# Shaping a minibinder for a Deinococcus TetR family regulator

The chemical problem at this site on a Deinococcus TetR family transcriptional regulator was to cover a surface of aromatic rings and leucines, spread over helices and loops, while accommodating the charged groups among them. The structures and binding outcomes described here were all computed, not measured.

Target sequence: MGLKELLDESGVPKGSFYHYFASKEAFGVTLLETYFQEYETRLQALFVQPTGALDRLMRFWQAWLDHVDASGIAHRCLVVKLAAEIADLSDPMREVVHAGTTRLIERVAAVIAEGQQDGTVNAAMPPLPLSRTLYGQWIGAAVLAKVDRNPAALQDALTITRHMLTPQGGTP

Starting 64-residue binder: FKIIMEHLSRESLKKILARLNQGISDYEEEKRKHPNASGPEADEKLDLYDFIKENARIIRELLQ

The two are predicted to dock like this:
Amino acid sequence: MGLKELLDESGVPKGSFYHYFASKEAFGVTLLETYFQEYETRLQALFVQPTGALDRLMRFWQAWLDHVDASGIAHRCLVVKLAAEIADLSDPMREVVHAGTTRLIERVAAVIAEGQQDGTVNAAMPPLPLSRTLYGQWIGAAVLAKVDRNPAALQDALTITRHMLTPQGGTP
Amino acid sequence: FKIIMEHLSRESLKKILARLNQGISDYEEEKRKHPNASGPEADEKLDLYDFIKENARIIRELLQ
């Protein structure tokens, strides 16, 4: 067995390129994983701030509204733009979106639970269903704001979100 | 894929571009070593190479 034959079997760095991007679908998975990792990093930065749970939650939702006017991109939620299409086209890409949104909903639910524990967040609803319902509401509001070219749906979502999260008999 | 890439940070786009450039370089070295490779596997590699080149071009455009 000659050196040439050995190099031919292992001389091409086949694994380095194809390991990362074995297919167009694997590239799509990488892009989506990167998107959710960046989003989770921003979320973590918000949730470590030394302010109350309600304040952190309202800052999270306020960010959706703040991005409406930034650059002609109504907001930066990829889920609003692509989730249904991705779900129809690629099960591996759908799985990434599912995992990413699930982790986001769970992190928000944890902050809701923290606020319920210390009395600063409304305790009428369980944290996880409340978080999931709010997330769905905000997806819908973002779609409407985009279609309407008007932030009113997002402004309404913020008002209702504050109402739902404020303790009963709560603040003005 | 361009819509997804539009939502990524400049830092992440640069990292992805570097990996795409490495893949381009690896394919081109393999082609130089085996210029007569043909068949379904070679066709699939070429298609993926073309795909990677196009997406690298898109990322460079976004980073301008």
């Amino acid at each position: 067995m000659g050196l040439k034959e050995l190099l031919d079997e292992s001389g091409v760095p086949k694994g380095s390129f194809y390991h990362y991007f074995a297919s167009k679908e694997a590239f799509g998975v990488t892009l989506l994983e990167t998107y959710f990792q960046e989003y989770e990093t921003r979320l973590q930065a918000l949730f470590v701030q030394p302010t109350g749970a309600l304040d952190r939650l309202m800052r999270f939702w306020q960010a959706w509204l703040d991005h409406v006017d930034a650059s002609g991109i109504a907001h930066r939620c990829l889920v609003v733009k692509l989730a249904a299409e991705i779900a129809d086209l690629s099960d591996p890409m759908r799985e990434v979106v599912h995992a990413g949104t699930t982790r986001l909903i769970e992190r928000v639910a944890a902050v809701i639970a923290e606020g319920q524990q210390d009395g600063t967040v409304n305790a009428a609803m369980p944290p996880l269903p409340l978080s999931r319902t709010l997330y769905g509401q905000w997806i819908g509001a973002a779609v409407l704001a985009k279609v309407d070219r008007n932030p009113a749906a997002l402004q309404d979502a913020l008002t209702i979100t504050r109402h739902m999260l404020t303790p009963q008999g709560g603040t003005p | 894929f361009k819509i997804i890439m539009e939502h990524l940070s400049r830092e992440s786009l640069k990292k992805i571009l570097a990996r795409l450039n490495q893949g381009i370089s690896d394919y081109e070295e393999e082609k130089r070593k085996h210029p007569n490779a043909s068949g379904p596997e070679a066709d699939e590699k070429l298609d993926l190479y073309d795909f990677i080149k196009e997406n690298a071009r898109i990322i460079r455009e976004l980073l301008q």

At the start, the binder's N-terminus and helix 1 covered target L31, L32, L78 and L82. Helices 2 and 3 lay against target F17, F21 and F27. Binder S9 and S12 hydrogen-bonded to target E38, and binder D47 paired with target K24. Each step made one edit to the template, meaning the best binder so far.

## Step 1: I52F

The way I read the prediction, I52F was a gain for binding. In helix 3, the isoleucine had touched target F17, whereas the phenylalanine lay against target Y20 and F21. The larger side chain probably reached this aromatic loop more easily. F52 joined the template.

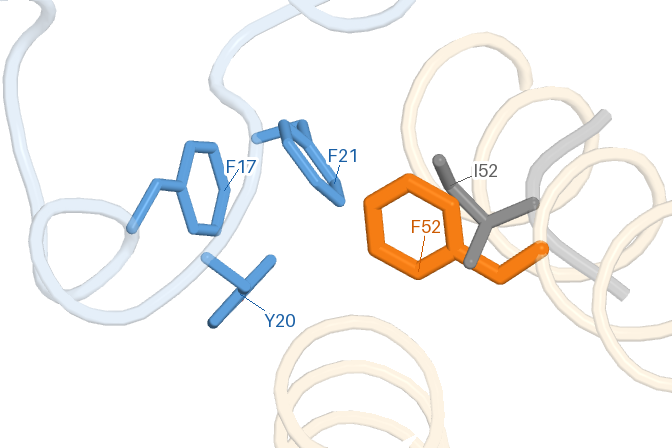
I52F, with the old side chain gray, the new one orange, and target F17, Y20 and F21 blue. In every panel, a dashed line is a polar contact in that particular model; the text goes by what most predictions agree on, which may be fewer bonds.

## Step 2: L8N

Compared with the template, the binder carrying L8N showed a large loss of predicted affinity. The leucine, in the loop after helix 1, had rested on target T34 and Y35. The variant could not be placed reliably, so I could only infer that a polar amide was a poor substitute for that hydrophobic contact. L8 stayed.

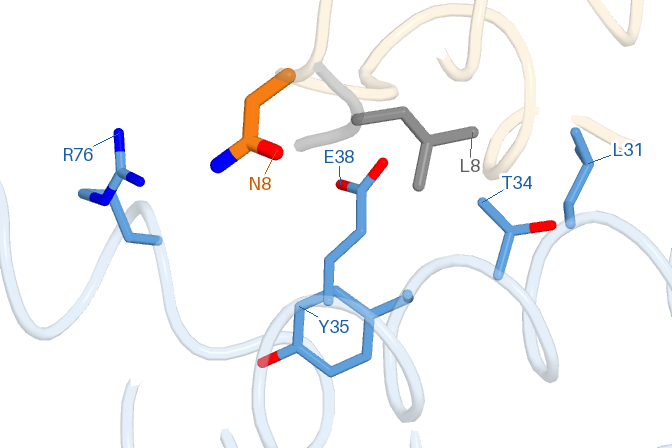
L8N laid onto the earlier design's pose, with target L31, T34, Y35, E38 and R76.

## Step 3: F51H

With F51H, the modelled affinity stayed where it was. The helix 3 phenylalanine had met target K24 and F27, and histidine kept only K24. Meanwhile binder R19 picked up target Y20 and binder K45 reached target Y18, perhaps offsetting the loss. The template kept F51.

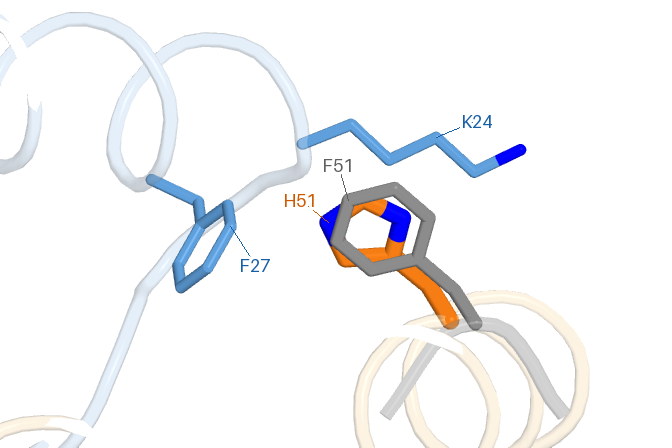
F51H with target K24 and F27.

## Step 4: E44T

Where E44T was made, the computed affinity was preserved. Neither glutamate nor threonine at this helix 3 position engaged the target consistently, so removing the charge presumably cost little. The edit was not carried forward.

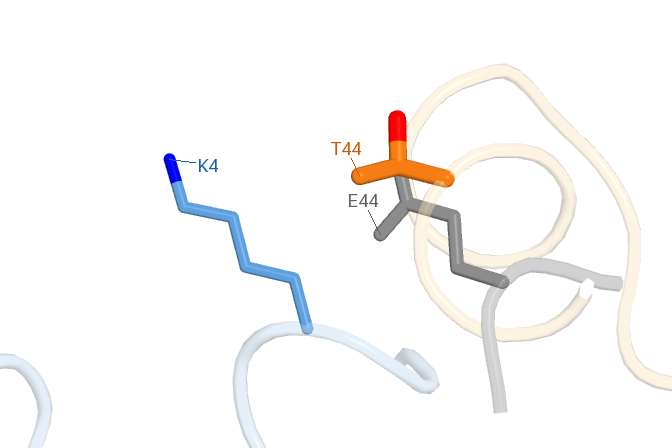
E44T with target K4.

## Step 5: F52Y

As I saw it, F52Y was a non-event for predicted binding. Tyrosine still leaned on target F21 and added a hydrogen bond to its backbone, but gave up target Y20. The new bond may only have repaid that loss and the cost of taking a hydroxyl out of water. F52 remained.

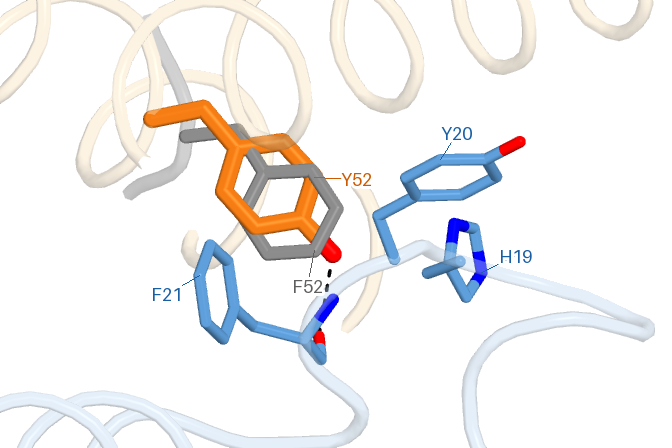
F52Y with target H19, Y20 and F21.

## Step 6: R19V

Relative to the template, the R19V binder lost modelled affinity. Arginine in helix 2 had lain on target F21; valine touched target L6 and V12 as well. Binder K15 also reached target L7, and binder Q22 met target V12 and K14. So many new partners for so short a side chain suggested a rearranged, apparently less favorable fit. The edit was dropped.

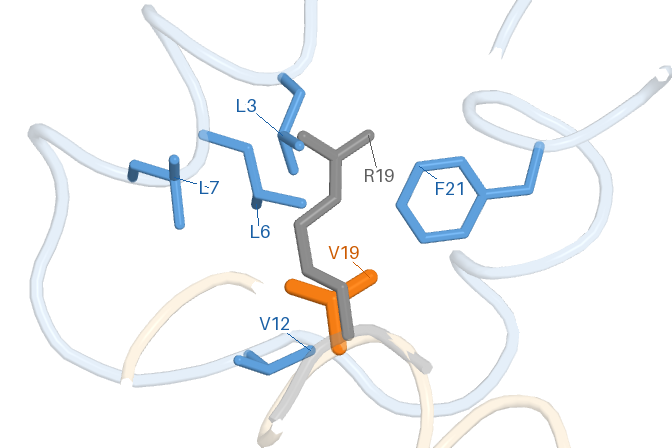
R19V, with the old binder laid onto the new pose, and target L3, L6, L7, V12 and F21.

## Step 7: E44D

With E44D, the expected affinity held steady. Aspartate kept the charge on a shorter arm and, like glutamate and threonine, found no lasting partner on the target. The template was unchanged.

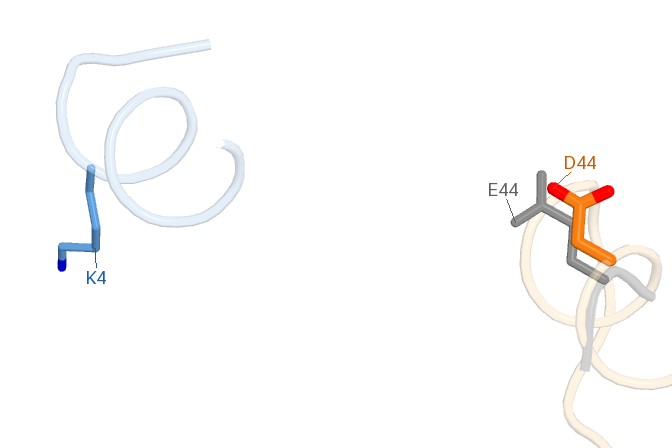
E44D with target K4.

## Step 8: L48I

Where L48I was made, the predicted affinity slipped. The helix 3 leucine had sat against target S23, while isoleucine only grazed target A22. The two are isomers, so shape was the likely cause: branching next to the backbone seemed to put the bulk where the target could not use it. L48 stayed.

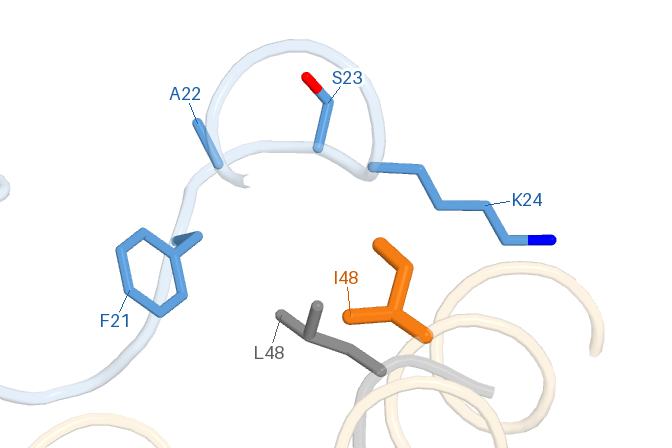
L48I with target F21, A22, S23 and K24.

## Step 9: E6H

To my eye, E6H made no difference to computed binding. Although its neighbors in helix 1 lay in the interface, position 6 held no stable target contact as either glutamate or histidine. The template retained E6.

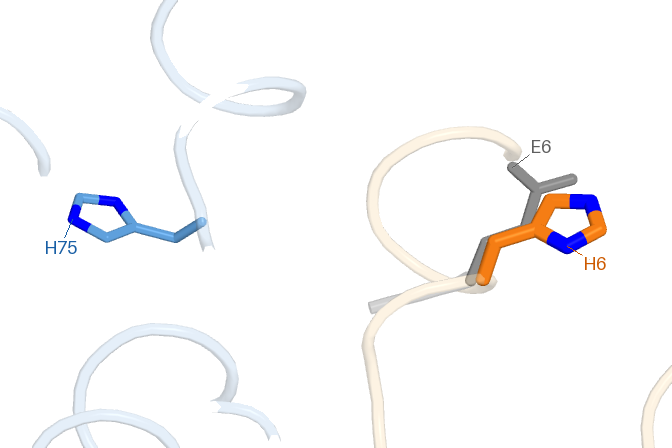
E6H with target H75.

## Step 10: S12W

Against the template, the binder carrying S12W showed a loss of predicted affinity. The helix 2 serine had hydrogen-bonded to target E38. Tryptophan gave up that bond and spread over target L3, L6, L7, T34 and E38. Elsewhere, binder R19 gained target Y20 and a hydrogen bond to the target H19 backbone, and binder K45 met target Y18. I suspected that these additions could not repay the lost bond and the cost of accommodating an indole. S12 was kept.

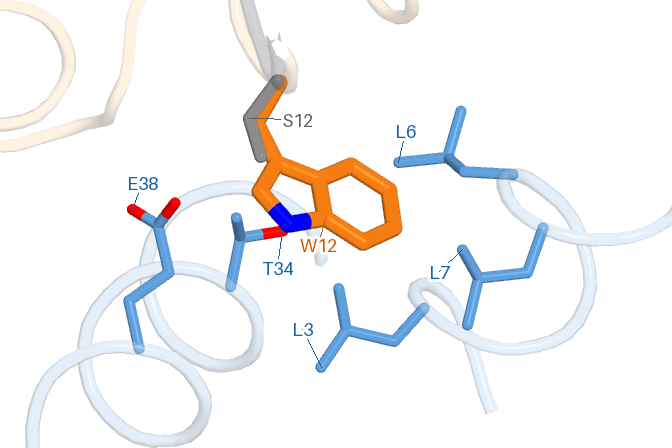
S12W, with the old binder laid onto the new pose, and target L3, L6, L7, T34 and E38.

## Step 11: R19M

With R19M, the modelled affinity rose. Methionine kept arginine's contact with target F21 and added target Y20. Binder D26 also settled against target S16 and F17, and binder K45 against target Y18. Taken with the valine result, this suggested that hydrophobicity alone was insufficient, and that the rings preferred a long, flexible, uncharged chain. M19 entered the template.

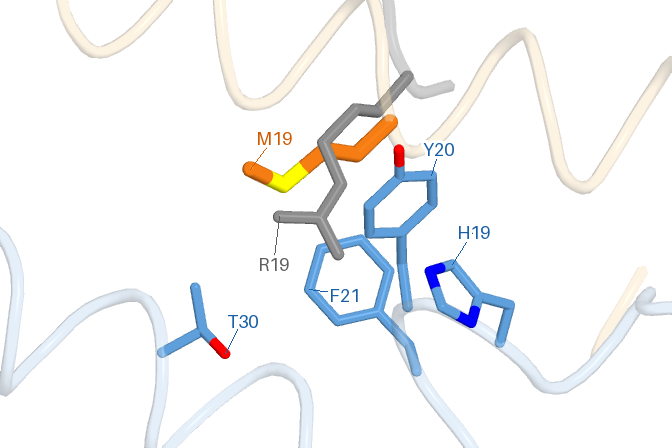
R19M with target H19, Y20, F21 and T30.

## Step 12: D50F

Where D50F was made, the expected affinity was preserved. Neither the aspartate nor the new ring in helix 3 stayed in touch with the target, so the added hydrophobic surface apparently had nothing to cover. D50 remained.

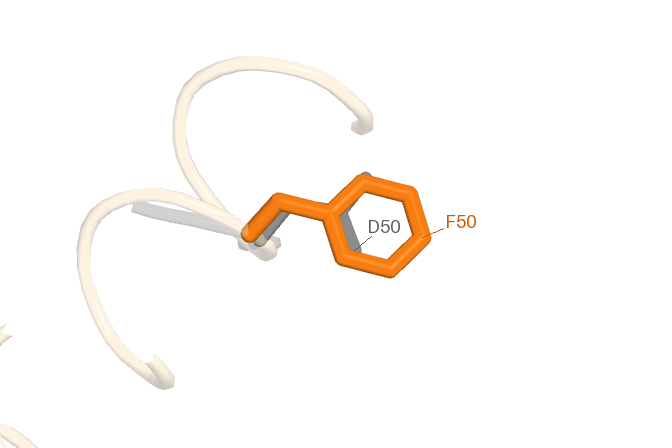
D50F, with no target residue close enough to be drawn.

## Step 13: F1M

In my reading, F1M was a gain for predicted binding. The N-terminal phenylalanine had contacted target K24, F27, G28, L31 and M93; methionine kept only F27, G28 and L31. Elsewhere, binder D26 gained a hydrogen bond to the backbone of target S16. A flexible terminus may have let the binder seat better, although the local contacts alone did not explain the gain. M1 was carried forward.

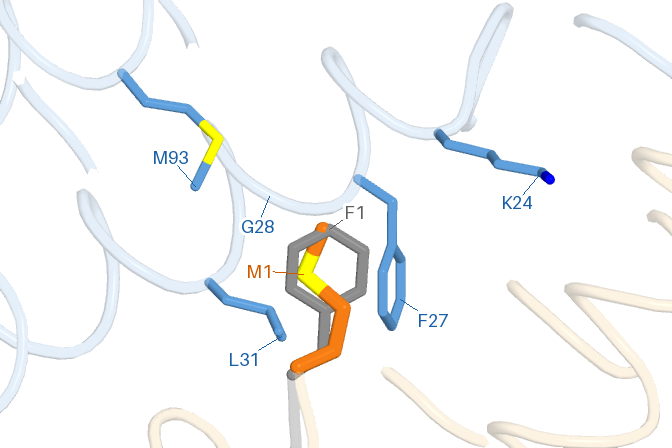
F1M with target K24, F27, G28, L31 and M93.

## Step 14: F52M

Compared with the template, the F52M binder showed no appreciable change in computed affinity. By now the phenylalanine lay on target F17 and F21, and methionine reached both, though binder D26 lost target G15 and its bond to the target S16 backbone. Since phenylalanine outdid isoleucine while tyrosine and methionine each matched it, reach seemed to matter more than aromaticity. F52 stayed.

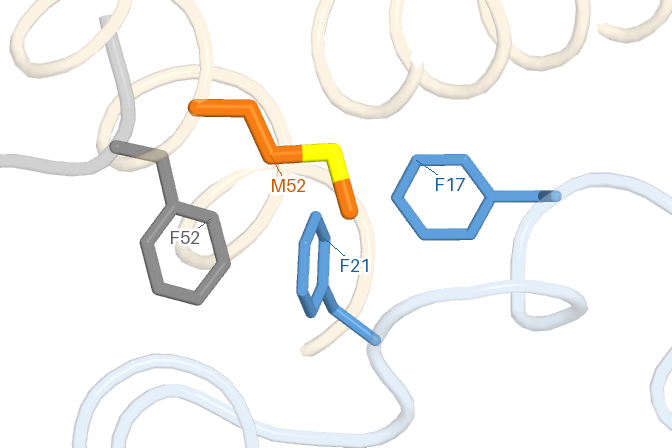
F52M with target F17 and F21.

## Step 15: F51Y

With F51Y, the predicted affinity stayed about level. Tyrosine covered target K24 and F27 as phenylalanine had. Binder M1 gained target M93 while binder D26 lost its bond to the target S16 backbone, possibly an even trade. The edit was not adopted.

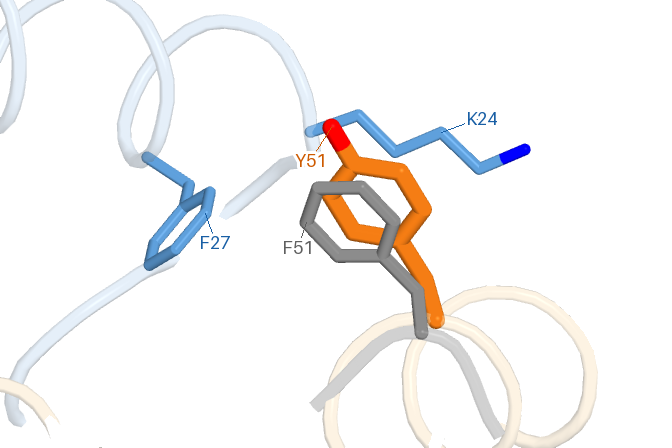
F51Y with target K24 and F27.

## Step 16: D47K

Where D47K was made, the modelled affinity was preserved. The helix 3 aspartate had formed a salt bridge with target K24, and lysine found no steady partner. The bridge probably contributed little, as often happens when water competes for both charges. The template kept D47.

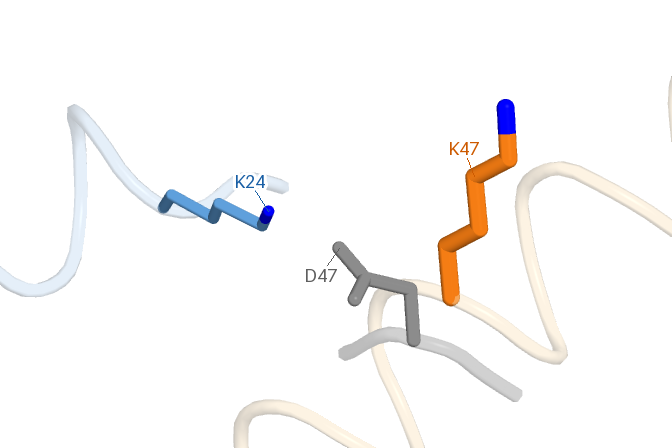
D47K with target K24.

## The final design and what the target wanted

The best design carried I52F, R19M and F1M. It was predicted to bind far better than the start, and its interface was modelled with confidence.

Final sequence: MKIIMEHLSRESLKKILAMLNQGISDYEEEKRKHPNASGPEADEKLDLYDFFKENARIIRELLQ

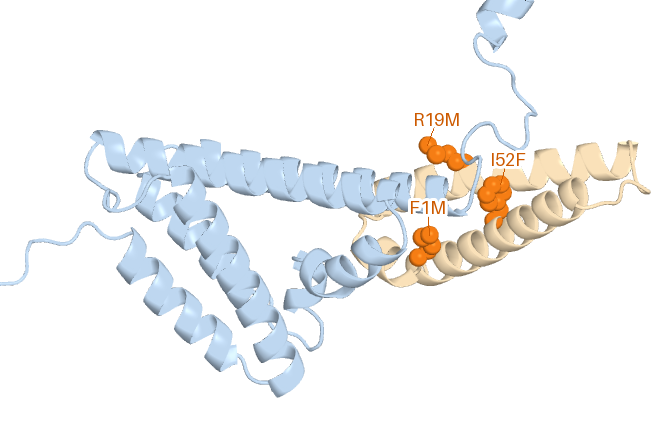
The final complex, with the target pale blue, the binder pale orange, and the side chains changed by F1M, R19M and I52F as orange spheres.

The predictions favored long, uncharged side chains against the target's F17, Y20 and F21 loop: methionine at binder position 19, and phenylalanine at 52, where tyrosine or methionine served about as well. Over target F27 and L31, they preferred methionine to phenylalanine at binder position 1. They also favored keeping binder L8 on target T34 and Y35, binder L48 beside target S23, and the small, hydrogen-bonding binder S12 at target E38. Binder I3, I4, M5, H7, S9, I16 and L20 made much of the remaining interface but were never varied.

Binder positions 6, 44, 47 and 50 were indifferent to the edits tried, and 51 accepted other rings. The things to avoid, by these predictions, were a polar amide at binder position 8, a bulky ring at 12, and beta-branched side chains at 19 or 48.